Redesigning a minibinder against a Granulicella tundricola protein

The target is a nucleotidyltransferase family protein from Granulicella tundricola. Its binding site combines loops, helices and a short stretch of strand.

Target sequence: MRKAVRVLAEHGIPSLVVGGYAVQEHGYARFTSDVDIVVPDVAAAMERLSISGFRVNPGSSMTLTDRVSKVEIDLLPGDGAVGPGPLMLPLPAVVSEEPTIATLRTLIEIKLSSYLGSPVSRLRDLADVIELIKANDLDESFALHEAVAGKFIEVLRDMRAEGNRSK

Starting minibinder, 79 residues: SSRPPLTLEEAERRAQEVRERAKRRADEIYDRYERRYLEGGEPLLTFSEAYRRAQRGLNRSFLAEMEEIKERLAARLAQ

Predicted starting complex, target first:
């Protein structure tokens, strides 16, 4: 993770860390091995990383592997659509050699929108949201984009209903 | 530790093996709990709690293995 972010910063490319590492940073210490990074221009970031110790994964326009550590990097387009509604990935603006981690709001927004687009295949995103709610003691006052706010309330209600039954 | 030191090449190879094994195990955990939830009708919190415990356990084991490799490499470099 740090190596990829440093290379991007050295070339003036802003970046934002999302996915499993951001989940860990917000209090859910689950296993994660891939690094998910939002950049303004995936092709430009792919090019810079590919000449700086990363190999483009076969058949991929957005994934590389560190030649030494074998850690996989998944690049995501800023302002790219997430799920079925109007929610877009943030356009990163911070150029930093230290990783910039997505906010809790942004992370939950991305995961809920992704889940709504493919509920069966994206169940992990819902599981992450549930654990992030617990870890951060979130309630209905937690502000989210309107495209996902309704689903967030549904999840909170389900968590409360099931919690009462497990007493 | 009583474990022998590792060369840089050995440490890199072992770290890759640990990472790959952990990734396969994470996918197996996800697939198992997904099937139980979707096919077995488990309540959402039951799925989430069980999945969380398995994933956190995997992460602890993974981090412990990675730390051992770092220690054995550091022991080599101190020689």

Two binder helices lie across the target's Tyr28–Ser33 loop, its Val68–Glu72 segment, and a helical surface that includes Leu123, Arg124, Ile130 and Glu162. All structures and binding effects here are computed predictions, not experimental findings. Each round mutates the best binder so far, called the reference.

Round 1. Binder Tyr30, in the first helix, rests against target Leu123 and Arg124. Would one expect Tyr30→Leu to bind less well?

Result: No, comparable binding is expected, and the reference stays. Leucine keeps only the Arg124 contact, while binder Leu44 gains target Leu126. The aromatic ring appears dispensable.

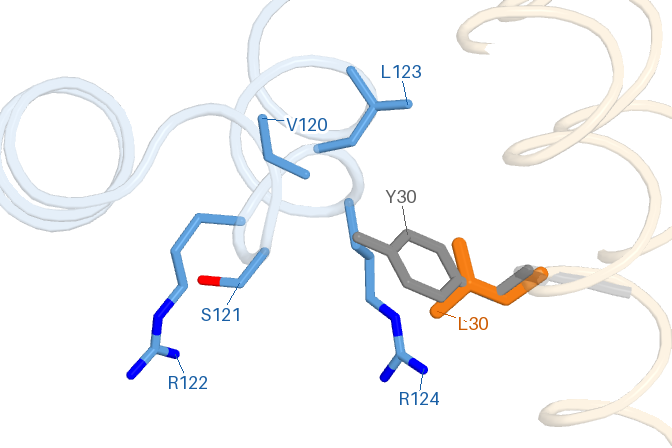
Tyr30→Leu near target Leu123 and Arg124, with the old side chain gray, the new one orange and target residues blue. Each close-up shows one of several predicted models, with close polar atoms joined by dashes; the text follows the consensus of the predictions, so the two can differ.

Round 2. Binder Tyr30, Glu34 and Tyr37 meet target Leu123, and binder Leu38 grazes target Val120. Could Tyr30→Phe, Glu34→Thr, Tyr37→Ser and Leu38→Lys boost affinity?

Result: No, predicted binding falls sharply. The binder cannot be placed reliably. Smaller or charged side chains may cover this hydrophobic patch poorly, though no single mutation can be blamed.

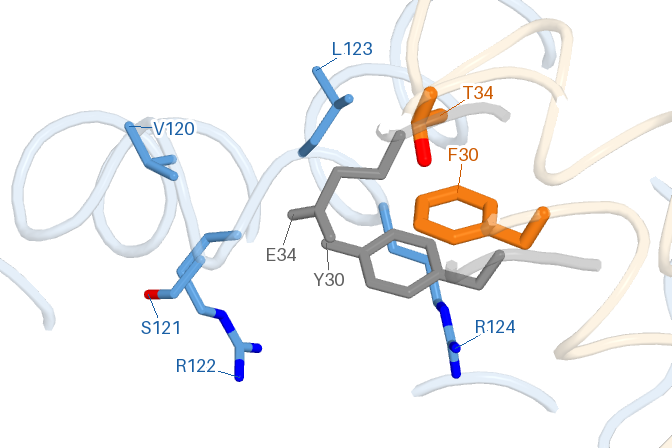
Tyr30→Phe and Glu34→Thr, overlaid on the earlier pose near target Leu123 and Arg124.

Round 3. Binder Ala22, Leu58 and Phe62 surround target Phe31, while binder Asp27 pairs with target Arg124. With Ala22→Ser, Asp27→Glu, Leu58→Asp and Phe62→Glu, is binding expected to hold, rise or fall?

Result: It is expected to fall steeply. No dependable pose emerges, plausibly because polar and charged groups make a poor pocket for a phenyl ring.

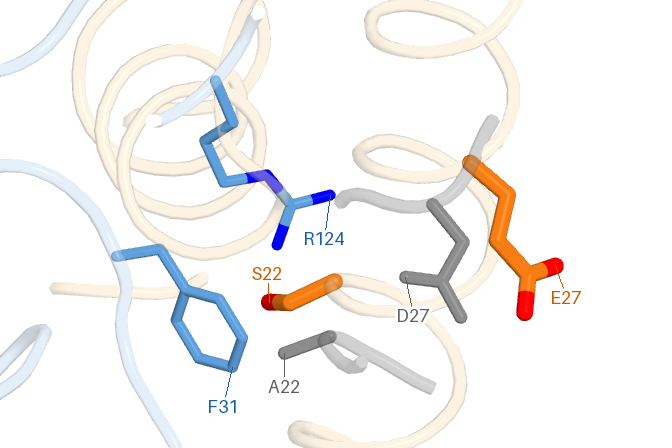
Asp27→Glu and Ala22→Ser, overlaid on the earlier pose beside target Phe31 and Arg124.

Round 4. Binder Leu58 reaches target Phe31 from the second helix. Does Leu58→Gly reduce affinity?

Result: Yes, predicted affinity drops greatly, and the binder's placement becomes uncertain. Glycine probably removes a wall of the pocket and may also loosen the helix.

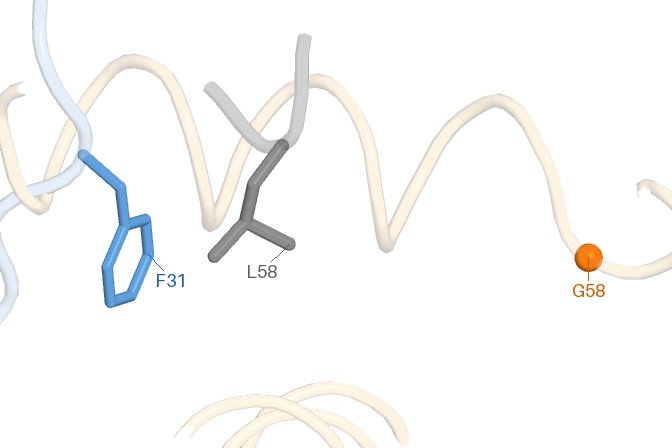
Leu58→Gly, overlaid on the earlier pose beside target Phe31.

Round 5. Binder Tyr37 touches target Leu123; binder Leu44 touches target Ile130 and hydrogen-bonds through its backbone to target Glu162. Do Tyr37→Phe and Leu44→Glu compromise binding?

Result: Yes, severely, in the prediction. The binder shifts, neither new residue holds a steady contact, and losses elsewhere include the salt bridge from binder Lys23 to target Asp34. A charge facing hydrophobic Ile130 is a plausible cause, but is not tested alone.

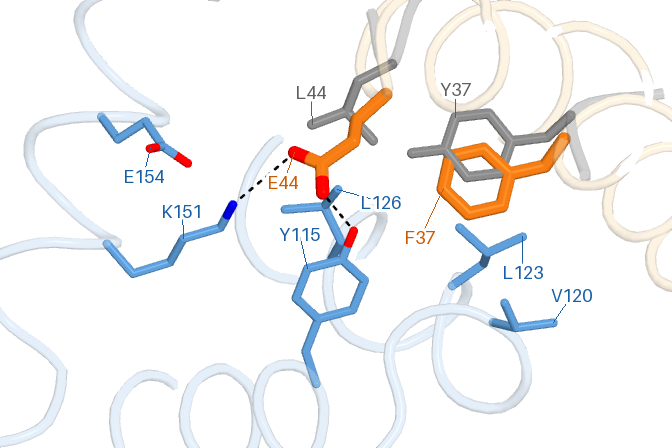
Leu44→Glu and Tyr37→Phe near target Leu123 and Leu126, with the old binder overlaid on the new pose.

Round 6. Binder Ala26, in the first helix, lies against target Phe31. Would one anticipate weaker binding from Ala26→Gln?

Result: No, better binding is predicted, and this becomes the reference. Glutamine still touches Phe31 and now hydrogen-bonds to its backbone, a bond alanine's side chain cannot make and a likely source of the gain. Target Arg124 also gains a salt bridge to binder Glu34 while losing its hydrogen bond to binder Tyr51.

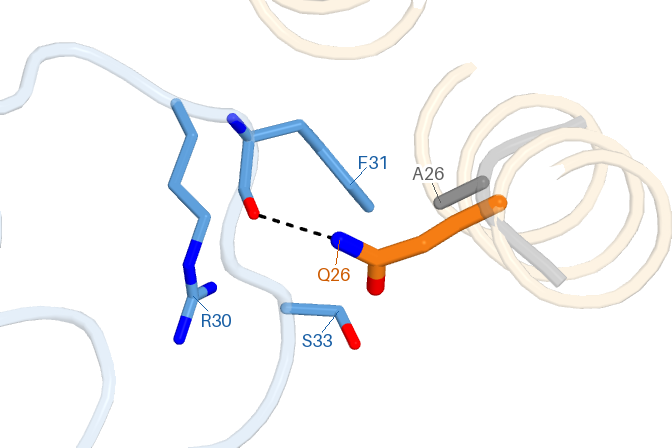
Ala26→Gln beside target Arg30, Phe31 and Ser33.

Round 7. Binder Gln26, Asn59 and Phe62 touch target Phe31, Asn59 also bonds to the backbone of target Ala29, and binder Leu44 meets target Ile130. Could Gln26→Glu, Leu44→Phe, Asn59→Leu and Phe62→Trp strengthen binding?

Result: No, modelled binding is far weaker. Binder Glu26 pairs with target Arg124, and binder Phe44 spreads along the target helix, but the bonds to the Phe31 and Ala29 backbone disappear. The new contacts apparently cannot make up for the losses.

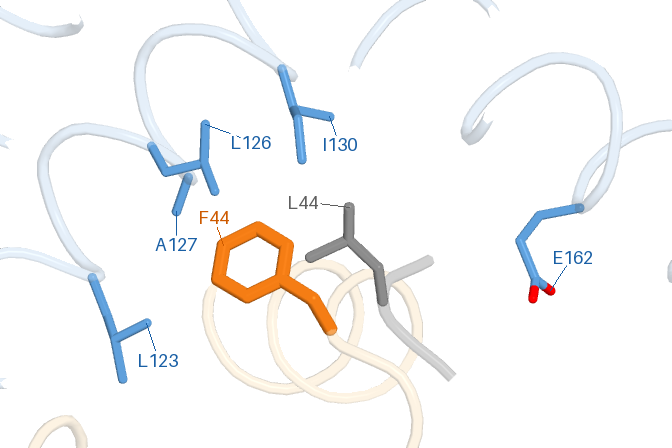
Leu44→Phe among target Leu123, Leu126, Ala127 and Ile130.

Round 8. Binder Glu49, in the second helix, sits near the like charge of target Glu131. Should Glu49→Ile keep, gain or lose binding?

Result: It is predicted to lose a great deal, with no reliable pose. The contacts do not explain this, since removing a repulsion would ordinarily help.

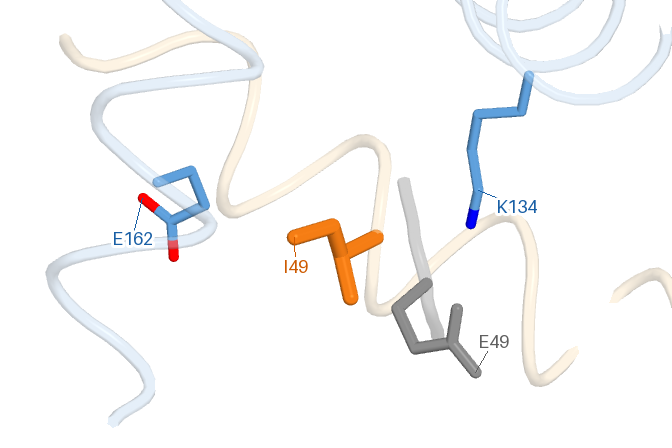
Glu49→Ile near target Lys134 and Glu162.

Round 9. Binder Arg19 engages target Ser69 and Val71, and binder Tyr30 meets target Arg124. Binder Glu49 lies near target Glu131, and binder Gln55 skims the target's Phe31 loop. Do Arg19→Thr, Tyr30→Trp, Glu49→Gln and Gln55→Lys lower affinity?

Result: Yes, computed affinity is much lower, and no convincing complex forms. Position 49 again loses its acid, but any of the mutations could contribute.

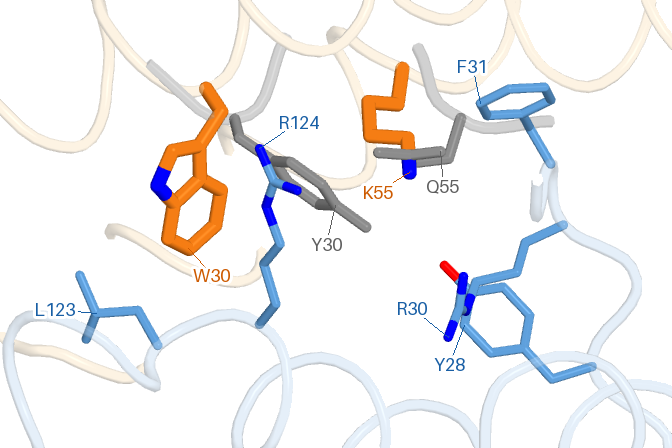
Tyr30→Trp and Gln55→Lys with target Arg30, Phe31, Leu123 and Arg124.

Round 10. Binder Gln26 both touches target Phe31 and bonds to its backbone. Does Gln26→Leu compromise binding?

Result: Yes, predicted binding suffers badly. Leucine retains the packing without the hydrogen bond, and the links from binder Asn59 to target Ala29 and binder Glu34 to target Arg124 also go. This suggests that glutamine's amide matters more than its bulk.

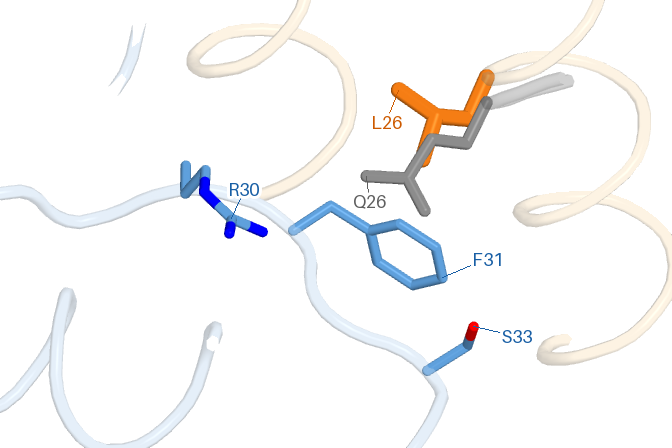
Gln26→Leu beside target Arg30, Phe31 and Ser33.

Round 11. Binder Leu44, at the start of the second helix, contacts target Ile130 and Glu162. Would one expect Leu44→Asn to bind less well?

Result: Yes, far weaker binding is expected, with no settled placement. Asparagine is fairly close to leucine in size but polar, so, as round 5 suggests, this position probably needs a hydrophobic side chain.

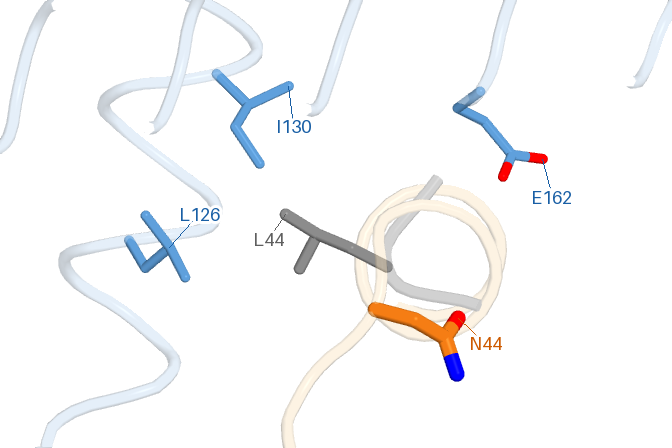
Leu44→Asn near target Leu126, Ile130 and Glu162.

Round 12. Binder Glu12, early in the first helix, only brushes target Val68. Could Glu12→Pro boost affinity?

Result: No, predicted binding stays level, and the reference is unchanged. Proline makes the same faint contact. Although it often disrupts helices, it seems tolerated at this edge of the interface.

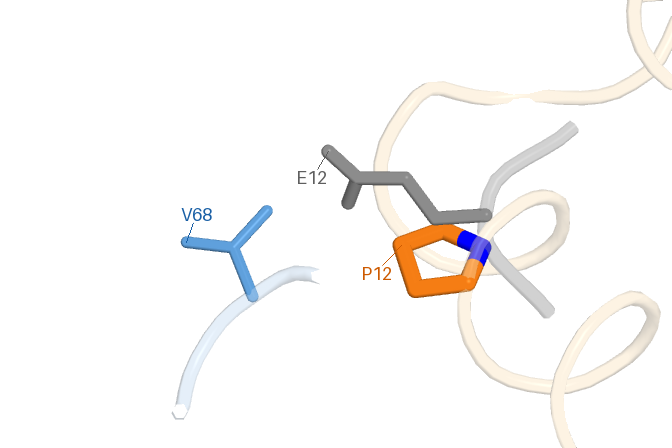
Glu12→Pro beside target Val68.

Round 13. Binder Leu58 and Asn59 both touch target Phe31, with Asn59 also bonded to the backbone of target Ala29. Is binding expected to hold, rise or fall with Leu58→Met and Asn59→Gln?

Result: It is expected to fall sharply. Both still touch Phe31, and binder Tyr30 gains a bond to target Ser121, but the Ala29 bond and the salt bridge from binder Glu34 to target Arg124 vanish. Glutamine may be too long for the Ala29 bond, though methionine could share the blame.

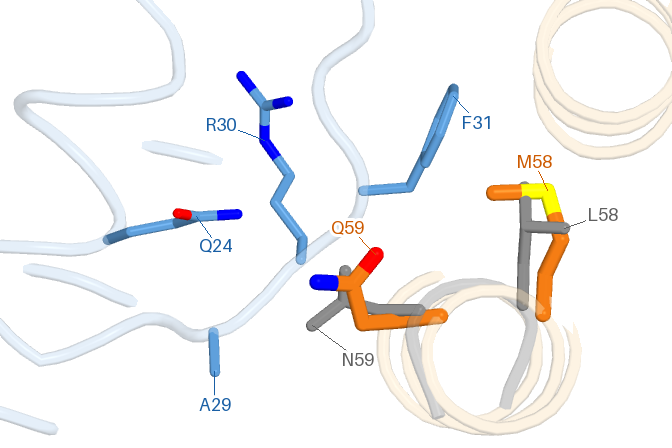
Asn59→Gln and Leu58→Met near target Ala29, Arg30 and Phe31.

Round 14. Binder Gln26 bonds to target Phe31, while binder Pro43, in the loop between the helices, grazes target Glu162. Do Gln26→Pro and Pro43→Ile reduce affinity?

Result: Yes, predicted affinity falls greatly, and the pose is uncertain. Proline at 26 lacks the side-chain amide and may kink the helix; the loop mutation's share is unknown.

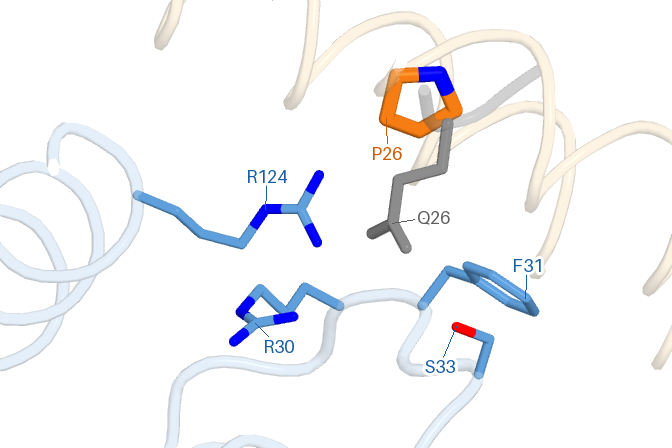
Gln26→Pro near target Arg30, Phe31, Ser33 and Arg124.

Round 15. Binder Arg32 has no steady target contact, and binder Leu38 skims target Val120 and Leu123. Binder Glu49 neighbors target Glu131, and binder Tyr51 rests on target Ala127. Do Arg32→Glu, Leu38→Phe, Glu49→Asp and Tyr51→Val compromise binding?

Result: No, predicted binding improves, and all four enter the reference. Phe38 settles onto target Val120 and Leu123, and Asp49, still near Glu131, forms a salt bridge with target Lys134. Glu32 and Val51 make little or no contact. Fuller hydrophobic coverage may help, as binder Leu44 also gains target Leu126 and binder Leu45 gains target Ile130, but the credit belongs to the set.

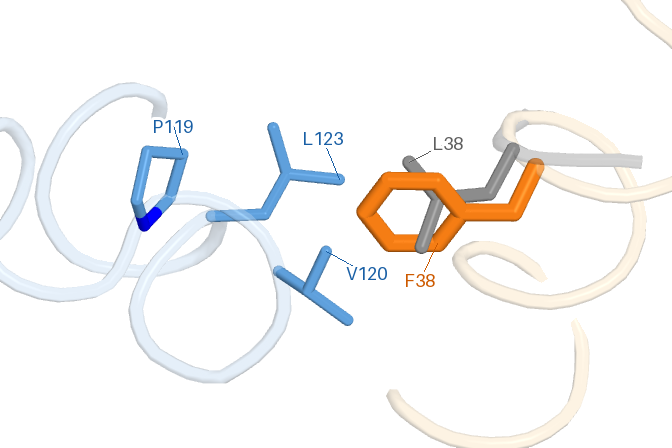
Leu38→Phe beside target Pro119, Val120 and Leu123.

Round 16. Binder Arg19 bonds to the backbone of target Ser69 and touches target Val71; binder Gln55 now leans on target Arg30. Would one anticipate weaker binding from Arg19→Leu and Gln55→Leu?

Result: No, stronger binding is predicted, and both join the reference. The leucines keep the Val71 and Arg30 contacts, and the backbone of Leu55 bonds to that of target Phe31. Binder Gln16 and Ser48 gain bonds to the target backbone at Val68 and Ala127, respectively, while the salt bridges to target Asp34 and Lys134 disappear. The pair may let the helices seat more snugly.

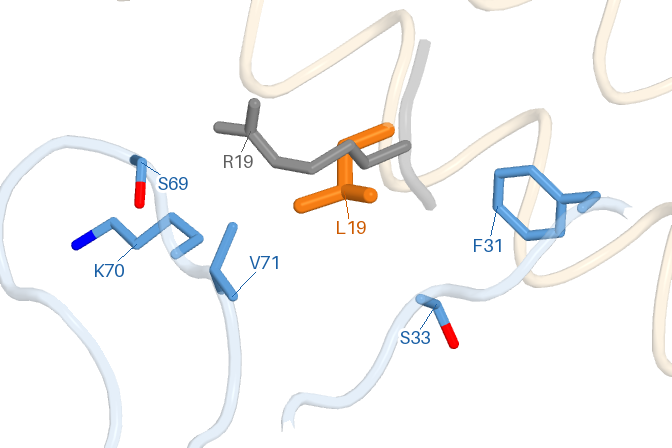
Arg19→Leu near target Ser69, Lys70 and Val71.

Round 17. Binder Lys23 now touches target Ser33 and pairs with target Glu72, while binder Asn59 bonds to target Ala29. Could Lys23→Trp and Asn59→Gln strengthen binding?

Result: No, modelled binding is weaker. Trp23 reaches target Phe31, Ser33 and Lys70, and Gln59 bonds to target Gln24 and the Arg30 backbone. However, the Glu72 salt bridge, the Ala29 bond and binder Gln26's bond to Phe31 are lost, which probably outweighs the additions.

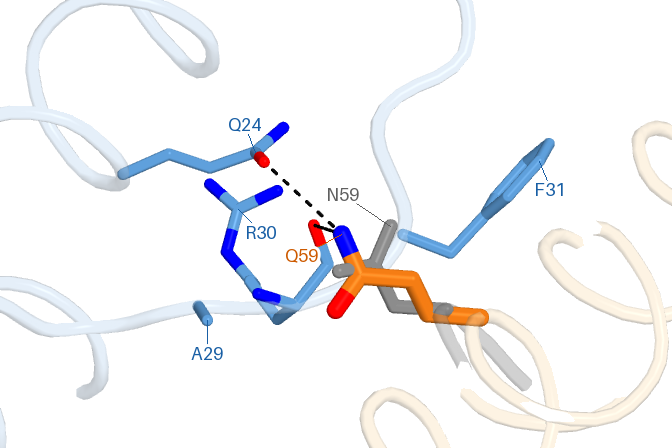
Asn59→Gln among target Gln24, Ala29, Arg30 and Phe31.

The best design comes from round 16 and is predicted to bind far better than the start. It carries Arg19→Leu, Ala26→Gln, Arg32→Glu, Leu38→Phe, Glu49→Asp, Tyr51→Val and Gln55→Leu.

Final sequence: SSRPPLTLEEAERRAQEVLERAKRRQDEIYDEYERRYFEGGEPLLTFSDAVRRALRGLNRSFLAEMEEIKERLAARLAQ

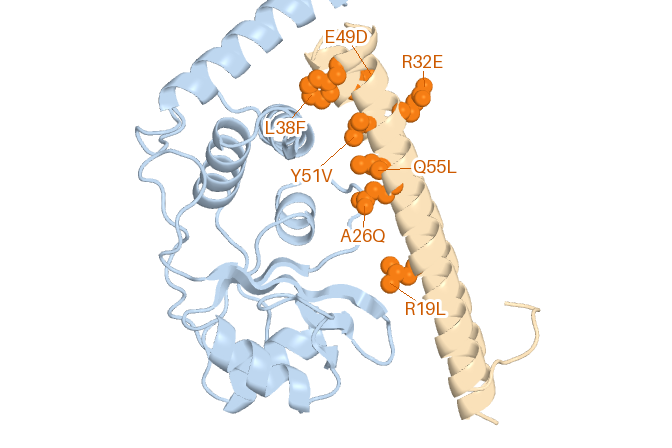
The final complex, with the target pale blue, the binder pale orange and side chains that differ from the start as orange spheres.

The predictions favor a binder that encloses target Phe31 and hydrogen-bonds to the backbone of its loop. Binder Ala22, Leu58 and Phe62 provide the hydrophobic pocket, while the amides of Gln26 and Asn59 and the backbone of Leu55 supply the bonds. Single mutations support Gln26 and Leu58; the case for Asn59 rests on combined changes.

They also favor hydrophobic cover from target Val120 to Ile130, supplied by binder Tyr37, Phe38, Leu44, Leu45 and Phe47. Around it, binder Glu34 pairs with target Arg124, and binder Ser48 and Arg52 engage target Glu131. On the other flank, binder Leu19 meets target Val71. An acid appears preferred at binder position 49, for unclear reasons, whereas position 12 tolerates proline and position 30, in the starting design, leucine.

The predictions disfavor polar replacements at binder position 44, stripping or charging the Phe31 pocket, and trading hydrogen bonds to the target's loop backbone for extra bulk.